# Designing a nanobody against a Bacillaceae transposase domain

The target is an IS204/IS1001/IS1096/IS1165 DDE domain-containing transposase from Bacillaceae, and the sequence may cover only one domain of it.

Target sequence: MPRVIAIDEFKGDADGKRFQLNVVDVENRRIIDILPDRKVETMEEYLKSCDTGKVEIVVMDLSRSFKQAIRKALGNPLIIADRFHFMRQVYWAFDEVRREVQKGLPKKDRIRMKRSKKLLWKSWIACSDNQKKKIQQLLEIDTRLKEAYDLKHALDMWFKESDEYSVAAGLEACLKKLKASTLDGFHRVAGTFKRWRQEILQSFMYPYNNGYIEGVNNTIKVLKRLSYGIKNFERMRKKILWQQEVKLVLK

Starting nanobody: QVQLQESGGGLVQAGGSLRLSCAASRSTSRIINANWYRQPPGMQRELVATISFYGYTEYADSVKGRFTISRDRARNTVYLQMNSLKPEDTGVYYCNAHVRQRDRRSLGKYWGQGTQVTVSS

Structure prediction before any mutation:
Amino acid sequence: MPRVIAIDEFKGDADGKRFQLNVVDVENRRIIDILPDRKVETMEEYLKSCDTGKVEIVVMDLSRSFKQAIRKALGNPLIIADRFHFMRQVYWAFDEVRREVQKGLPKKDRIRMKRSKKLLWKSWIACSDNQKKKIQQLLEIDTRLKEAYDLKHALDMWFKESDEYSVAAGLEACLKKLKASTLDGFHRVAGTFKRWRQEILQSFMYPYNNGYIEGVNNTIKVLKRLSYGIKNFERMRKKILWQQEVKLVLK
Amino acid sequence: QVQLQESGGGLVQAGGSLRLSCAASRSTSRIINANWYRQPPGMQRELVATISFYGYTEYADSVKGRFTISRDRARNTVYLQMNSLKPEDTGVYYCNAHVRQRDRRSLGKYWGQGTQVTVSS
């Protein structure tokens, strides 16, 4: 096992299990292995079967049971929240509000709202002036959508502008805004970010962010599409690992 | 080139107190997450306490309520306050930490040389 690993789930639909786990060498950008399901026992048994004496840091999703398994198998590695995962929680909470607003609209306005998902999902600072005008018009439809967008933007700016010195105070300011909101999805985000405060803050101290992990997950999605109908876990695992080895050799 | 330097060890009577310090050898190095370990005579090294850069702490059950890990980020120093010391607390105490260099590209895990703590009955 390398010094820095990531553990992340993906939808592989193999052997009757909807989700599988990938184990990634973060520094070398390499899939180490794929596990048959996302069960805690599966991860713990796998990690205990490995030479893990070098593992210092684990990048993972916000799962209490995974954290416990990692501590049982590896002792006390440093645990870092996957930035892609915890920020995705914010965007999901926003999209929940968008869907609720959409349901309450007349049919033609529902179609417009549905078609606007990608635009509203986009970061405000990445939008053109025309896109910003369109967003502002959409936010006038319902005050819940305006509130949700403003919360998403606040969290997005905190995430993008924070450094190791400002991140803790900025998170507290964001949590205060989330707690003041009446939006259920954002209350759940606040609870999650509070419970995982240390792992989230630590993600700003270390360079091990989710760029490769995101790329690995996209590669797995492509391989799954190209391998449509592979439901046997071991065949899927071997194909993914083989394709990685072929790609590394040809580079 | 980065070294962690422990200080504050020594001989103390049971029930006494000691304060250990851990500092980085270079002013351009920043201690991030830090741990105290100890190695009792003839035994394996064991984790005693952990502190994050943001002040989150965890303790081994054997020292809870008696030991306090703390840090001063401005001084780039980590402390272990050891109260109500027992003979079984005797051992070599090691600082272990992730240290980031000023260039933000140099991040490693380092050990200090250790400091002896002896608790007499």
């Amino acid at each position: 096992m390398p010094r820095v690993i990531a553990i992340d789930e993906f939808k592989g639909d193999a052997d009757g299990k909807r989700f599988q786990l990938n184990v990634v060498d973060v520094e070398n950008r390499r899939i180490i292995d794929i596990l048959p399901d996302r069960k805690v026992e599966t991860m713990e048994e796998y990690l205990k079967s490995c030479d893990t004496g070098k593992v210092e840091i684990v990048v993972m999703d916000l799962s209490r049971s995974f954290k416990q398994a990692i501590r049982k198998a590896l002792g006390n590695p440093l645990i870092i929240a996957d930035r892609f995962h915890f920020m995705r929680q914010v965007y999901w909470a926003f999209d929940e509000v968008r869907r609720e607003v959409q349901k309450g609209l007349p049919k033609k306005d529902r179609i417009r709202m549905k078609r606007s998902k990608k635009l509203l999902w986009k970061s405000w600072i990445a939008c053109s002036d025309n896109q910003k005008k369109k967003i502002q018009q959409l936010l006038e439809i319902d005050t819940r959508l305006k509130e949700a967008y403003d919360l998403k933007h606040a969290l997005d700016m905190w995430f993008k502008e924070s450094d190791e010195y400002s991140v803790a105070a900025g998170l507290e300011a964001c949590l205060k805004k989330l707690k003041a909101s009446t939006l259920d999805g954002f209350h759940r985000v606040a609870g999650t970010f509070k419970r995982w405060r240390q792992e989230i803050l630590q993600s700003f101290m270390y360079p091990y962010n989710n760029g490769y992990i995101e790329g690995v997950n996209n590669t797995i999605k492509v391989l799954k599409r190209l391998s449509y109908g592979i439901k046997n876990f071991e065949r899927m695992r071997k194909k993914i690992l083989w394709q990685q080895e072929v790609k590394l050799v040809l580079k | 080139q980065v070294q962690l330097q422990e200080s504050g060890g020594g001989l103390v009577q049971a029930g006494g107190s000691l304060r250990l310090s851990c500092a980085a050898s270079r002013s351009t190095s920043r201690i991030i997450n830090a741990n105290w370990y100890r190695q009792p005579p003839g035994m394996q090294r064991e984790l005693v306490a952990t502190i994050s850069f943001y002040g989150y702490t965890e303790y081994a059950d054997s020292v809870k309520g008696r030991f306090t890990i703390s840090r001063d980020r401005a001084r780039n120093t980590v402390y272990l306050q050891m109260n109500s010391l027992k003979p079984e607390d005797t051992g070599v105490y090691y600082c272990n930490a992730h240290v980031r260099q000023r260039d933000r590209r140099s991040l490693g895990k380092y050990w200090g040389q250790g400091t002896q703590v002896t608790v007499s009955s």

The target's site combines helical residues (Val167, Ala168, Arg197, Gln198, Leu201, Gln202, Met205), strand residues (Ile57, Leu78) and loop residues including Arg3, Glu56, Glu164 and Tyr206. All structures and binding outcomes here come from computation, not measurement.

Each variant is compared with the parent, the best design so far. Numbering is sequential along each chain, not by an antibody scheme, and residues belong to the nanobody unless marked as the target's.

## Aspartate in place of Tyr54, lysine in place of Tyr56

This pair is predicted to impair binding severely, and no reliable pose emerges. In the parent's CDR2, Tyr54 lies against target Val167, Ala168, Leu201 and Met205 and hydrogen-bonds to the backbone of target Glu164, while Tyr56 rests on target Gln198. A short, charged aspartate probably suits that nonpolar patch poorly.

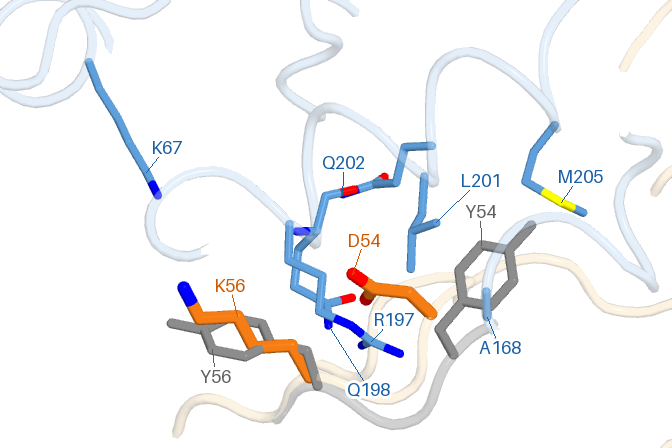
Asp54 and Lys56 laid onto the parent's pose near target Gln198, Leu201 and Met205, with old side chains gray, new ones orange and target residues blue. Here and below, any dashes link polar atoms that lie close in one sampled model; some don't hold up in repeat predictions, and the text doesn't count them.

## Glutamate in place of Arg104, tyrosine in place of Gly108

The variant comes out far ahead in the prediction and becomes the parent. Position 104 in CDR3 gives up its salt bridge with target Glu164, but Tyr108 packs against target Arg3, where glycine made no lasting contact. The backbone of Lys109 also gains a hydrogen bond to target Glu56. An aromatic face suits arginine's flat, charged tip, although neither mutation is tested alone.

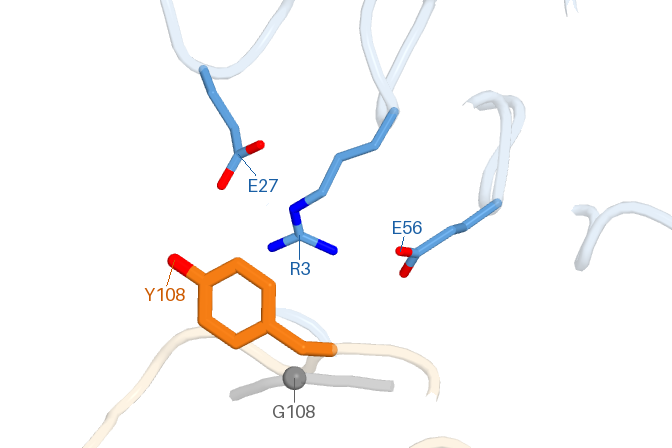
Tyrosine in place of Gly108, with target Arg3, Glu27 and Glu56.

## Glycine in place of Ser52 and Tyr54, tyrosine in place of Ser106

The calculation strongly disfavors this variant and cannot place it with confidence. The glycines remove Tyr54's ring and the hydroxyl that bonded Ser52 to target Gln198, and may also loosen CDR2. Ser106 only grazed the target.

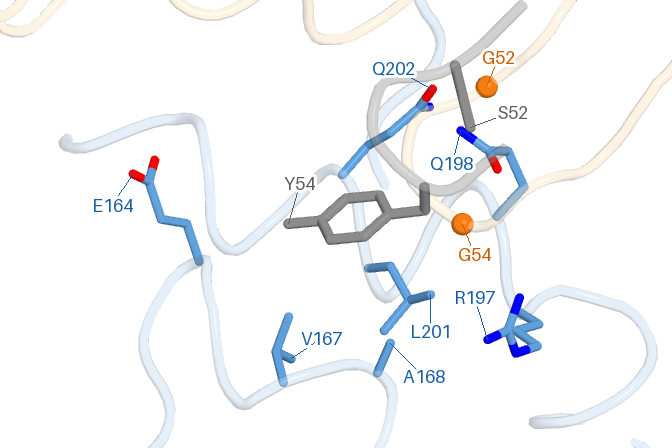
Glycines at 52 and 54, with target Val167, Gln198 and Leu201.

## Aspartate in place of Tyr56, threonine in place of Leu107, phenylalanine in place of Tyr108

This is a poorer predicted binder. Asp56 adds a salt bridge to target Arg197, and Thr107 and Phe108 keep their predecessors' contacts. However, Ser52 loses its hydrogen bond to target Gln198, and His98 loses those to target Glu56 and Tyr206, which may outweigh the new charge pair.

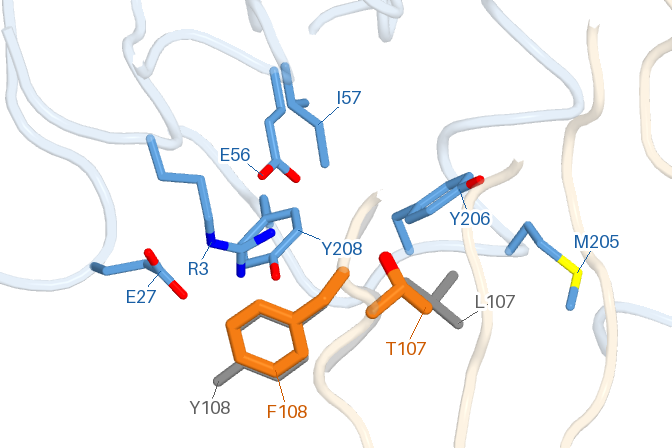
Thr107 and Phe108, with target Arg3 and Tyr206.

## Tyrosine in place of Phe53 and His98, leucine in place of Tyr54, arginine in place of Lys109

Together these are predicted to be very damaging. Tyr53 loses Phe53's packing on target Tyr165 and Met205. Leu54 touches target Leu201 and Met205 but lacks the ring's reach and hydrogen bond. Tyr98 and Arg109 find new bonds to the target backbone, yet position 98 leaves target Ile57 and Tyr206. Lost nonpolar contact plausibly dominates.

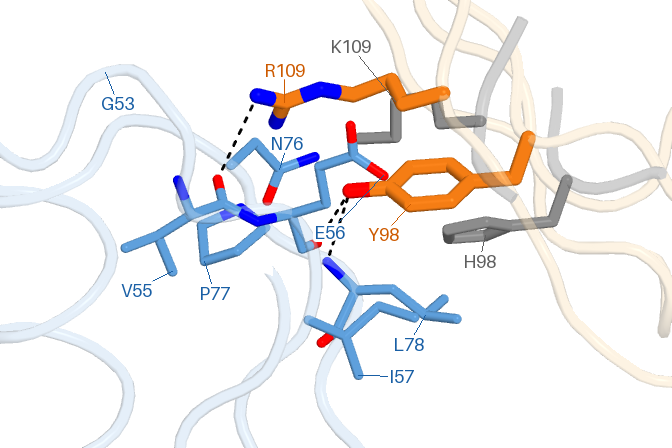
Tyr98 and Arg109, with target Val55, Glu56 and Leu78.

## Proline in place of Ser106, valine in place of Leu107

The variant falls far behind in the prediction. Pro106 remains peripheral, while Val107 keeps the contacts with target Arg3 and Tyr206 and adds target Pro207 and Tyr208. Elsewhere, Leu47 leaves target Asn76, and Lys109 loses its backbone bond to target Glu56. These contacts do not readily explain so large a drop.

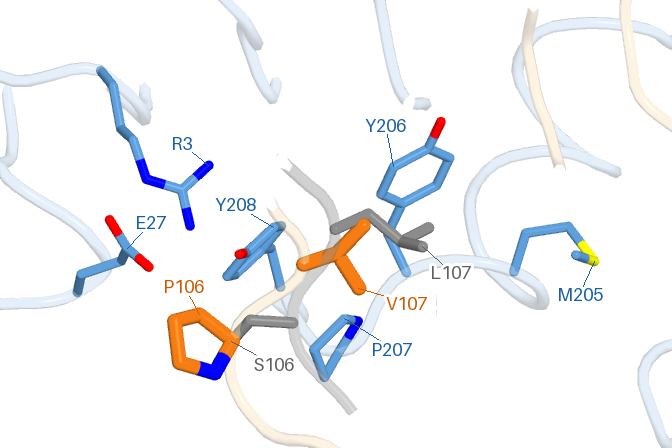
Pro106 and Val107, with target Arg3, Tyr206 and Tyr208.

## Tryptophan in place of Arg100, threonine in place of Ser106, tyrosine in place of Leu107 and Lys109

Predicted binding is greatly impaired. Trp100 finds no stable partner where arginine paired with target Glu164, and Tyr109 lacks the backbone bond to target Glu56. Both Asn33 and His98 lose hydrogen bonds to target Tyr206. Thr106 bonds to target Arg3 and Arg30 picks up target Glu164, but the added bulk may seat CDR3 less well.

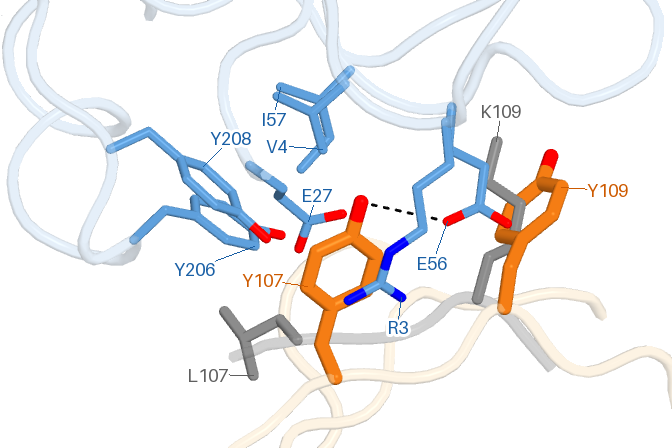
Tyr107 and Tyr109, with target Arg3, Glu56 and Tyr206.

## Aspartate in place of Tyr56, proline in place of Ser106, valine in place of Leu107, methionine in place of Lys109

The calculation favors this combination, which becomes the parent. Asp56 pairs with target Arg197, and Val107 adds a backbone bond to target Tyr208. Met109 retains lysine's packing and backbone bond at target Glu56, though Ser52 and His98 lose hydrogen bonds. Pro106 and Val107 fared badly as a pair, so Asp56, Met109 or both change the balance, perhaps partly by preserving that bond at 109.

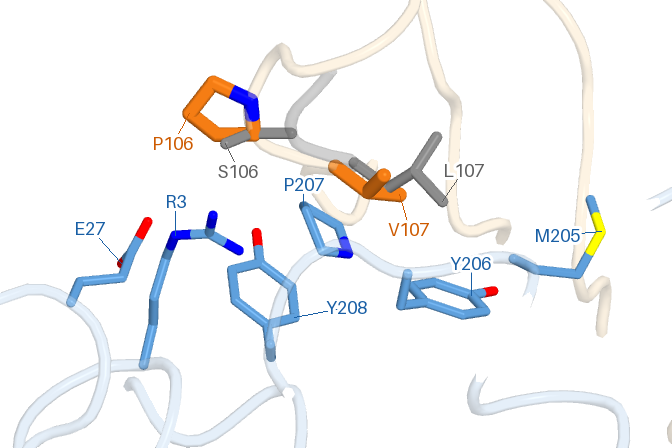
Pro106 and Val107, with target Arg3, Pro207 and Tyr208.

## Glutamine in place of Ile32, arginine in place of Phe53 and Met109, tyrosine in place of His98

These mutations are predicted to impair binding. Arg53 gains a salt bridge with target Glu164, and Tyr98 and Arg109 bond to the target backbone. But Gln32 and Tyr98 lose the packing their predecessors had on target Tyr206, and Asn33 loses a hydrogen bond to it. Uncovering that ring may cost more than the polar gains return.

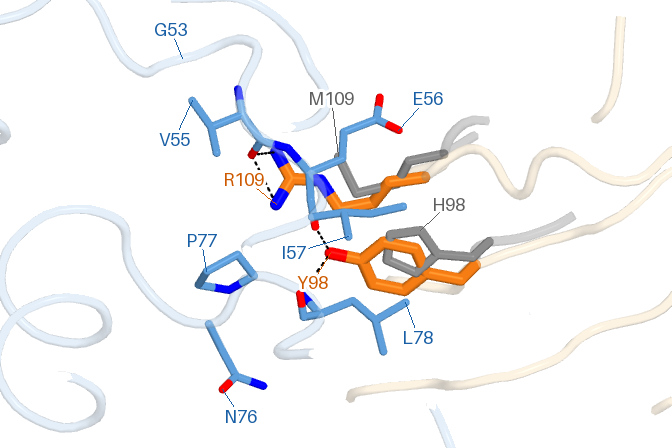
Tyr98 and Arg109, with target Glu56, Ile57 and Leu78.

## Serine in place of Asn33, aspartate in place of Tyr54, threonine in place of Arg100, tyrosine in place of Pro106

The variant comes out behind in the prediction, and its pose shifts. Ser33 lacks asparagine's bonds to target Gln202 and Tyr206, and Thr100 loses the salt bridge to target Glu164. Asp54 abandons the nonpolar patch and takes over target Arg197 from Asp56. Tyr106's new contact with target Pro207 apparently cannot compensate.

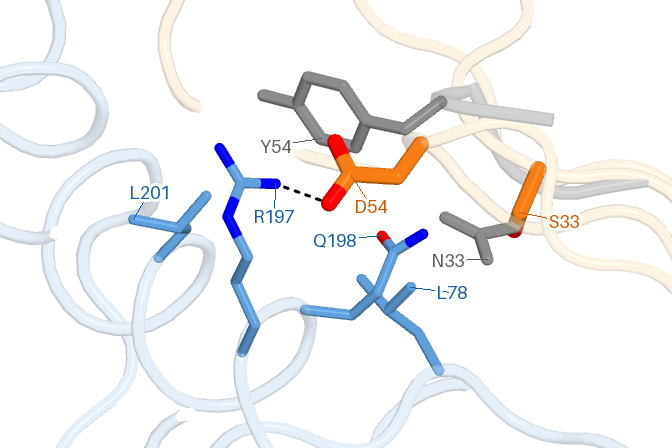
Asp54 and Ser33 with target Leu78, Arg197 and Gln198, the old binder laid onto the new pose.

## Asparagine in place of Ser52, glutamate in place of Tyr108

This is a much poorer predicted binder. Asn52 only brushes target Gln198, where serine packed. Glu108 scarcely reaches target Arg3 despite its opposite charge, and Val107 and Met109 lose backbone bonds to target Tyr208 and Glu56. The ring at 108 may help hold this stretch of CDR3 in place.

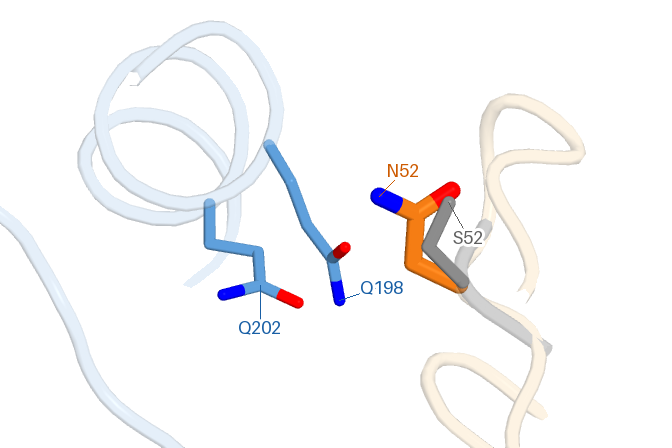
Asparagine in place of Ser52, with target Gln198 and Gln202.

## Phenylalanine in place of Ile32, tyrosine in place of Asp56, leucine in place of Val107

These are predicted to be tolerated, with about no change, and the parent stays. Phe32 and Leu107 pack on target Met205 but leave target Tyr206, and Tyr56 gives up the salt bridge to target Arg197. New hydrogen bonds from Asn35 and Thr50 to target Asn76 may offset the losses.

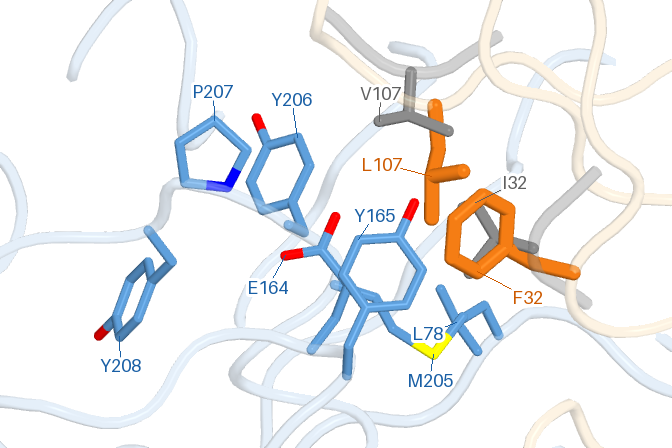
Leu107 and Phe32, with target Glu164, Met205 and Tyr206.

## Tyrosine in place of Arg30, proline in place of Asp56, phenylalanine in place of Glu58 and Tyr108

The calculation heavily disfavors this set. Tyr30 gains contacts with target Glu164 and Met205, and Phe108 stays on target Arg3. However, Pro56 and Phe58 lose salt bridges to target Arg197 and Arg71, respectively. Proline may also distort CDR2, since Ser52 leaves target Gln198 and Tyr54 leaves target Ala168.

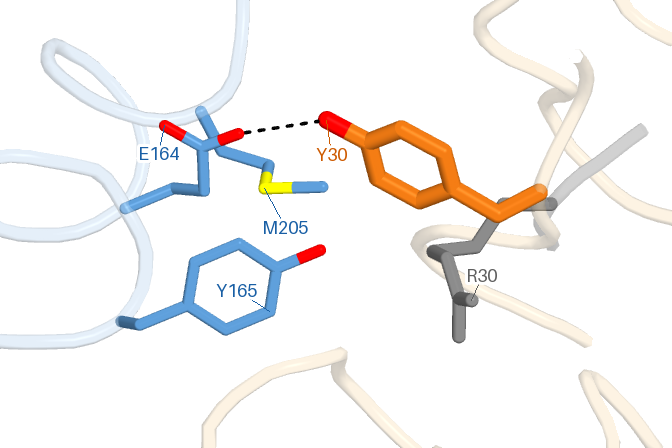
Tyrosine in place of Arg30, with target Glu164, Tyr165 and Met205.

## Glutamine in place of Asn33, arginine in place of Phe53, Tyr54 and Tyr108

The changes are predicted to be damaging, and the binder moves. Arg54 and Arg108 sit near target Arg197 and Arg3, respectively, where like charges probably repel. Gln33 trades bonds to target Gln202 and Tyr206 for the backbone of target Asn76 and Pro77, while Arg53 keeps contact with target Met205.

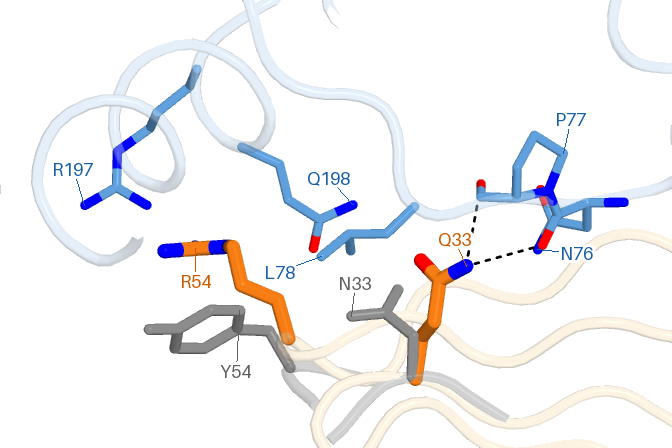
Arg54 and Gln33 with target Asn76, Pro77 and Arg197, the old binder laid onto the new pose.

## Valine in place of Tyr54, asparagine in place of Asp56

The pair lands far behind in the prediction. Of tyrosine's partners, Val54 retains only target Leu201, and Asn56 exchanges the salt bridge to target Arg197 for a hydrogen bond to target Gln198. Being nonpolar seems insufficient at 54 without the length to span the patch.

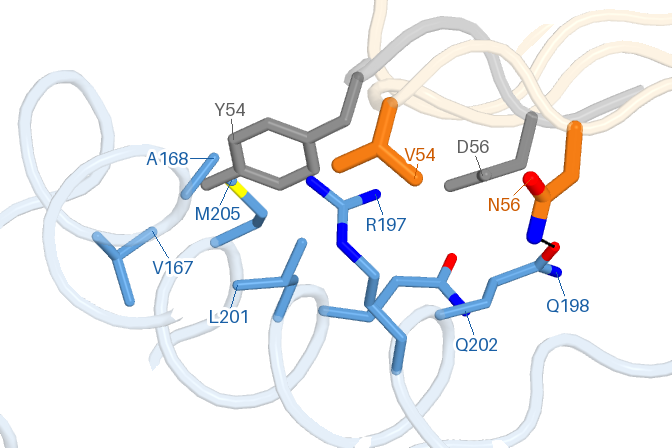
Val54 and Asn56, with target Arg197, Gln198 and Leu201.

## Aspartate in place of Asn33, tryptophan in place of Tyr54, serine in place of Arg105, isoleucine in place of Val107

Predicted binding suffers badly, and no dependable pose is found. Tryptophan lacks tyrosine's hydroxyl and may be too broad, while aspartate lacks the amide that linked Asn33 to target Gln202 and Tyr206. Without a pose, these explanations remain tentative.

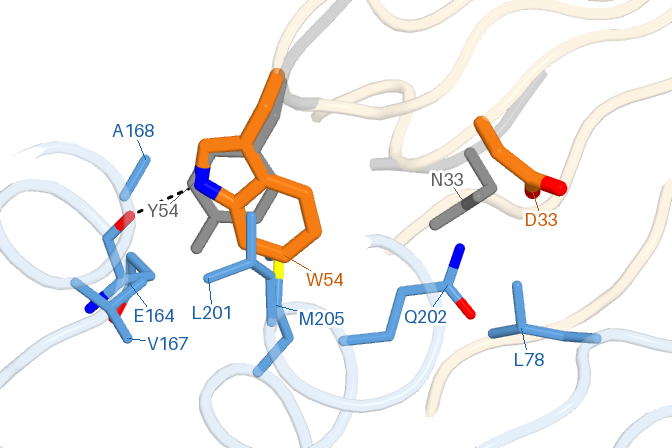
Trp54 and Asp33, with target Leu78, Leu201 and Gln202.

## Phenylalanine in place of Glu58, tyrosine in place of His98, glycine in place of Asp103

This combination is predicted to be advantageous and is carried forward. Tyr98 keeps histidine's packing on target Glu56, Ile57, Leu78 and Tyr206 and adds hydrogen bonds to the backbone of target Glu56 and Leu78. Earlier Tyr98 variants, both carrying Arg109, lacked the packing on target Ile57 and Tyr206. Phe58 forfeits the salt bridge to target Arg71, and neither it nor Gly103 makes lasting contact. Tyr98 is thus a plausible, though unisolated, source of the gain.

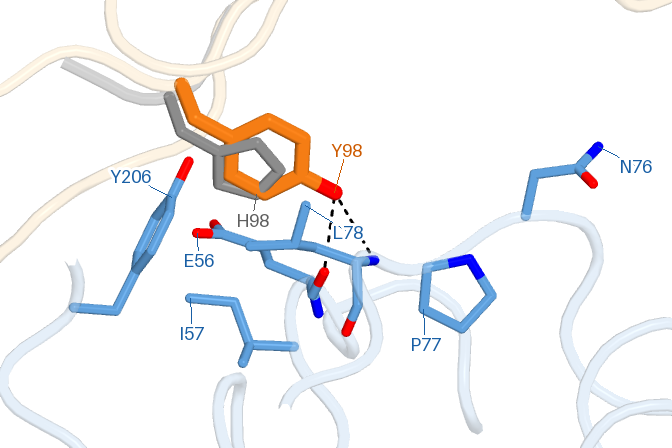
Tyrosine in place of His98, with target Glu56, Ile57, Leu78 and Tyr206.

## The resulting design

That last variant is the best overall, a far better predicted binder than the start, with a confidently modelled interface. It carries Asp56, Phe58, Tyr98, Gly103, Glu104, Pro106, Val107, Tyr108 and Met109.

Final nanobody: QVQLQESGGGLVQAGGSLRLSCAASRSTSRIINANWYRQPPGMQRELVATISFYGDTFYADSVKGRFTISRDRARNTVYLQMNSLKPEDTGVYYCNAYVRQRGERPVYMYWGQGTQVTVSS

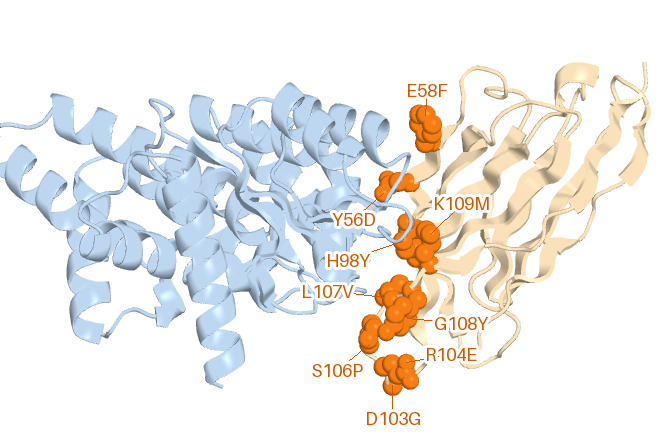
The final complex, target pale blue and binder pale orange, with side chains that differ from the start as orange spheres.

## What this target wants from a binder

The predictions favor tyrosine at 54, spanning target Val167, Ala168 and Leu201 and bonding to the backbone of target Glu164. Every variant replacing it falls behind, though always with other mutations. They also favor tyrosine at 108 against target Arg3, and tyrosine at 98 when it keeps its packing on target Ile57 and Tyr206.

Around these rings, the best model uses nonpolar Ile32, Phe53 and Val107 on target Met205 or Tyr206, Asn33's amide at target Gln202 and Tyr206, and small Ser52 beside target Gln198. Backbone bonds from 107 and 109 secure CDR3. Arg100 and Asp56 complement target Glu164 and Arg197, although the latter pairing appears negotiable.

The calculations argue against variants that shrink or charge position 54, put positive charge beside target Arg3 or Arg197, or trade broad packing for salt bridges. Since mutations disfavored in one combination can be favored in another, each preference is best judged in its context.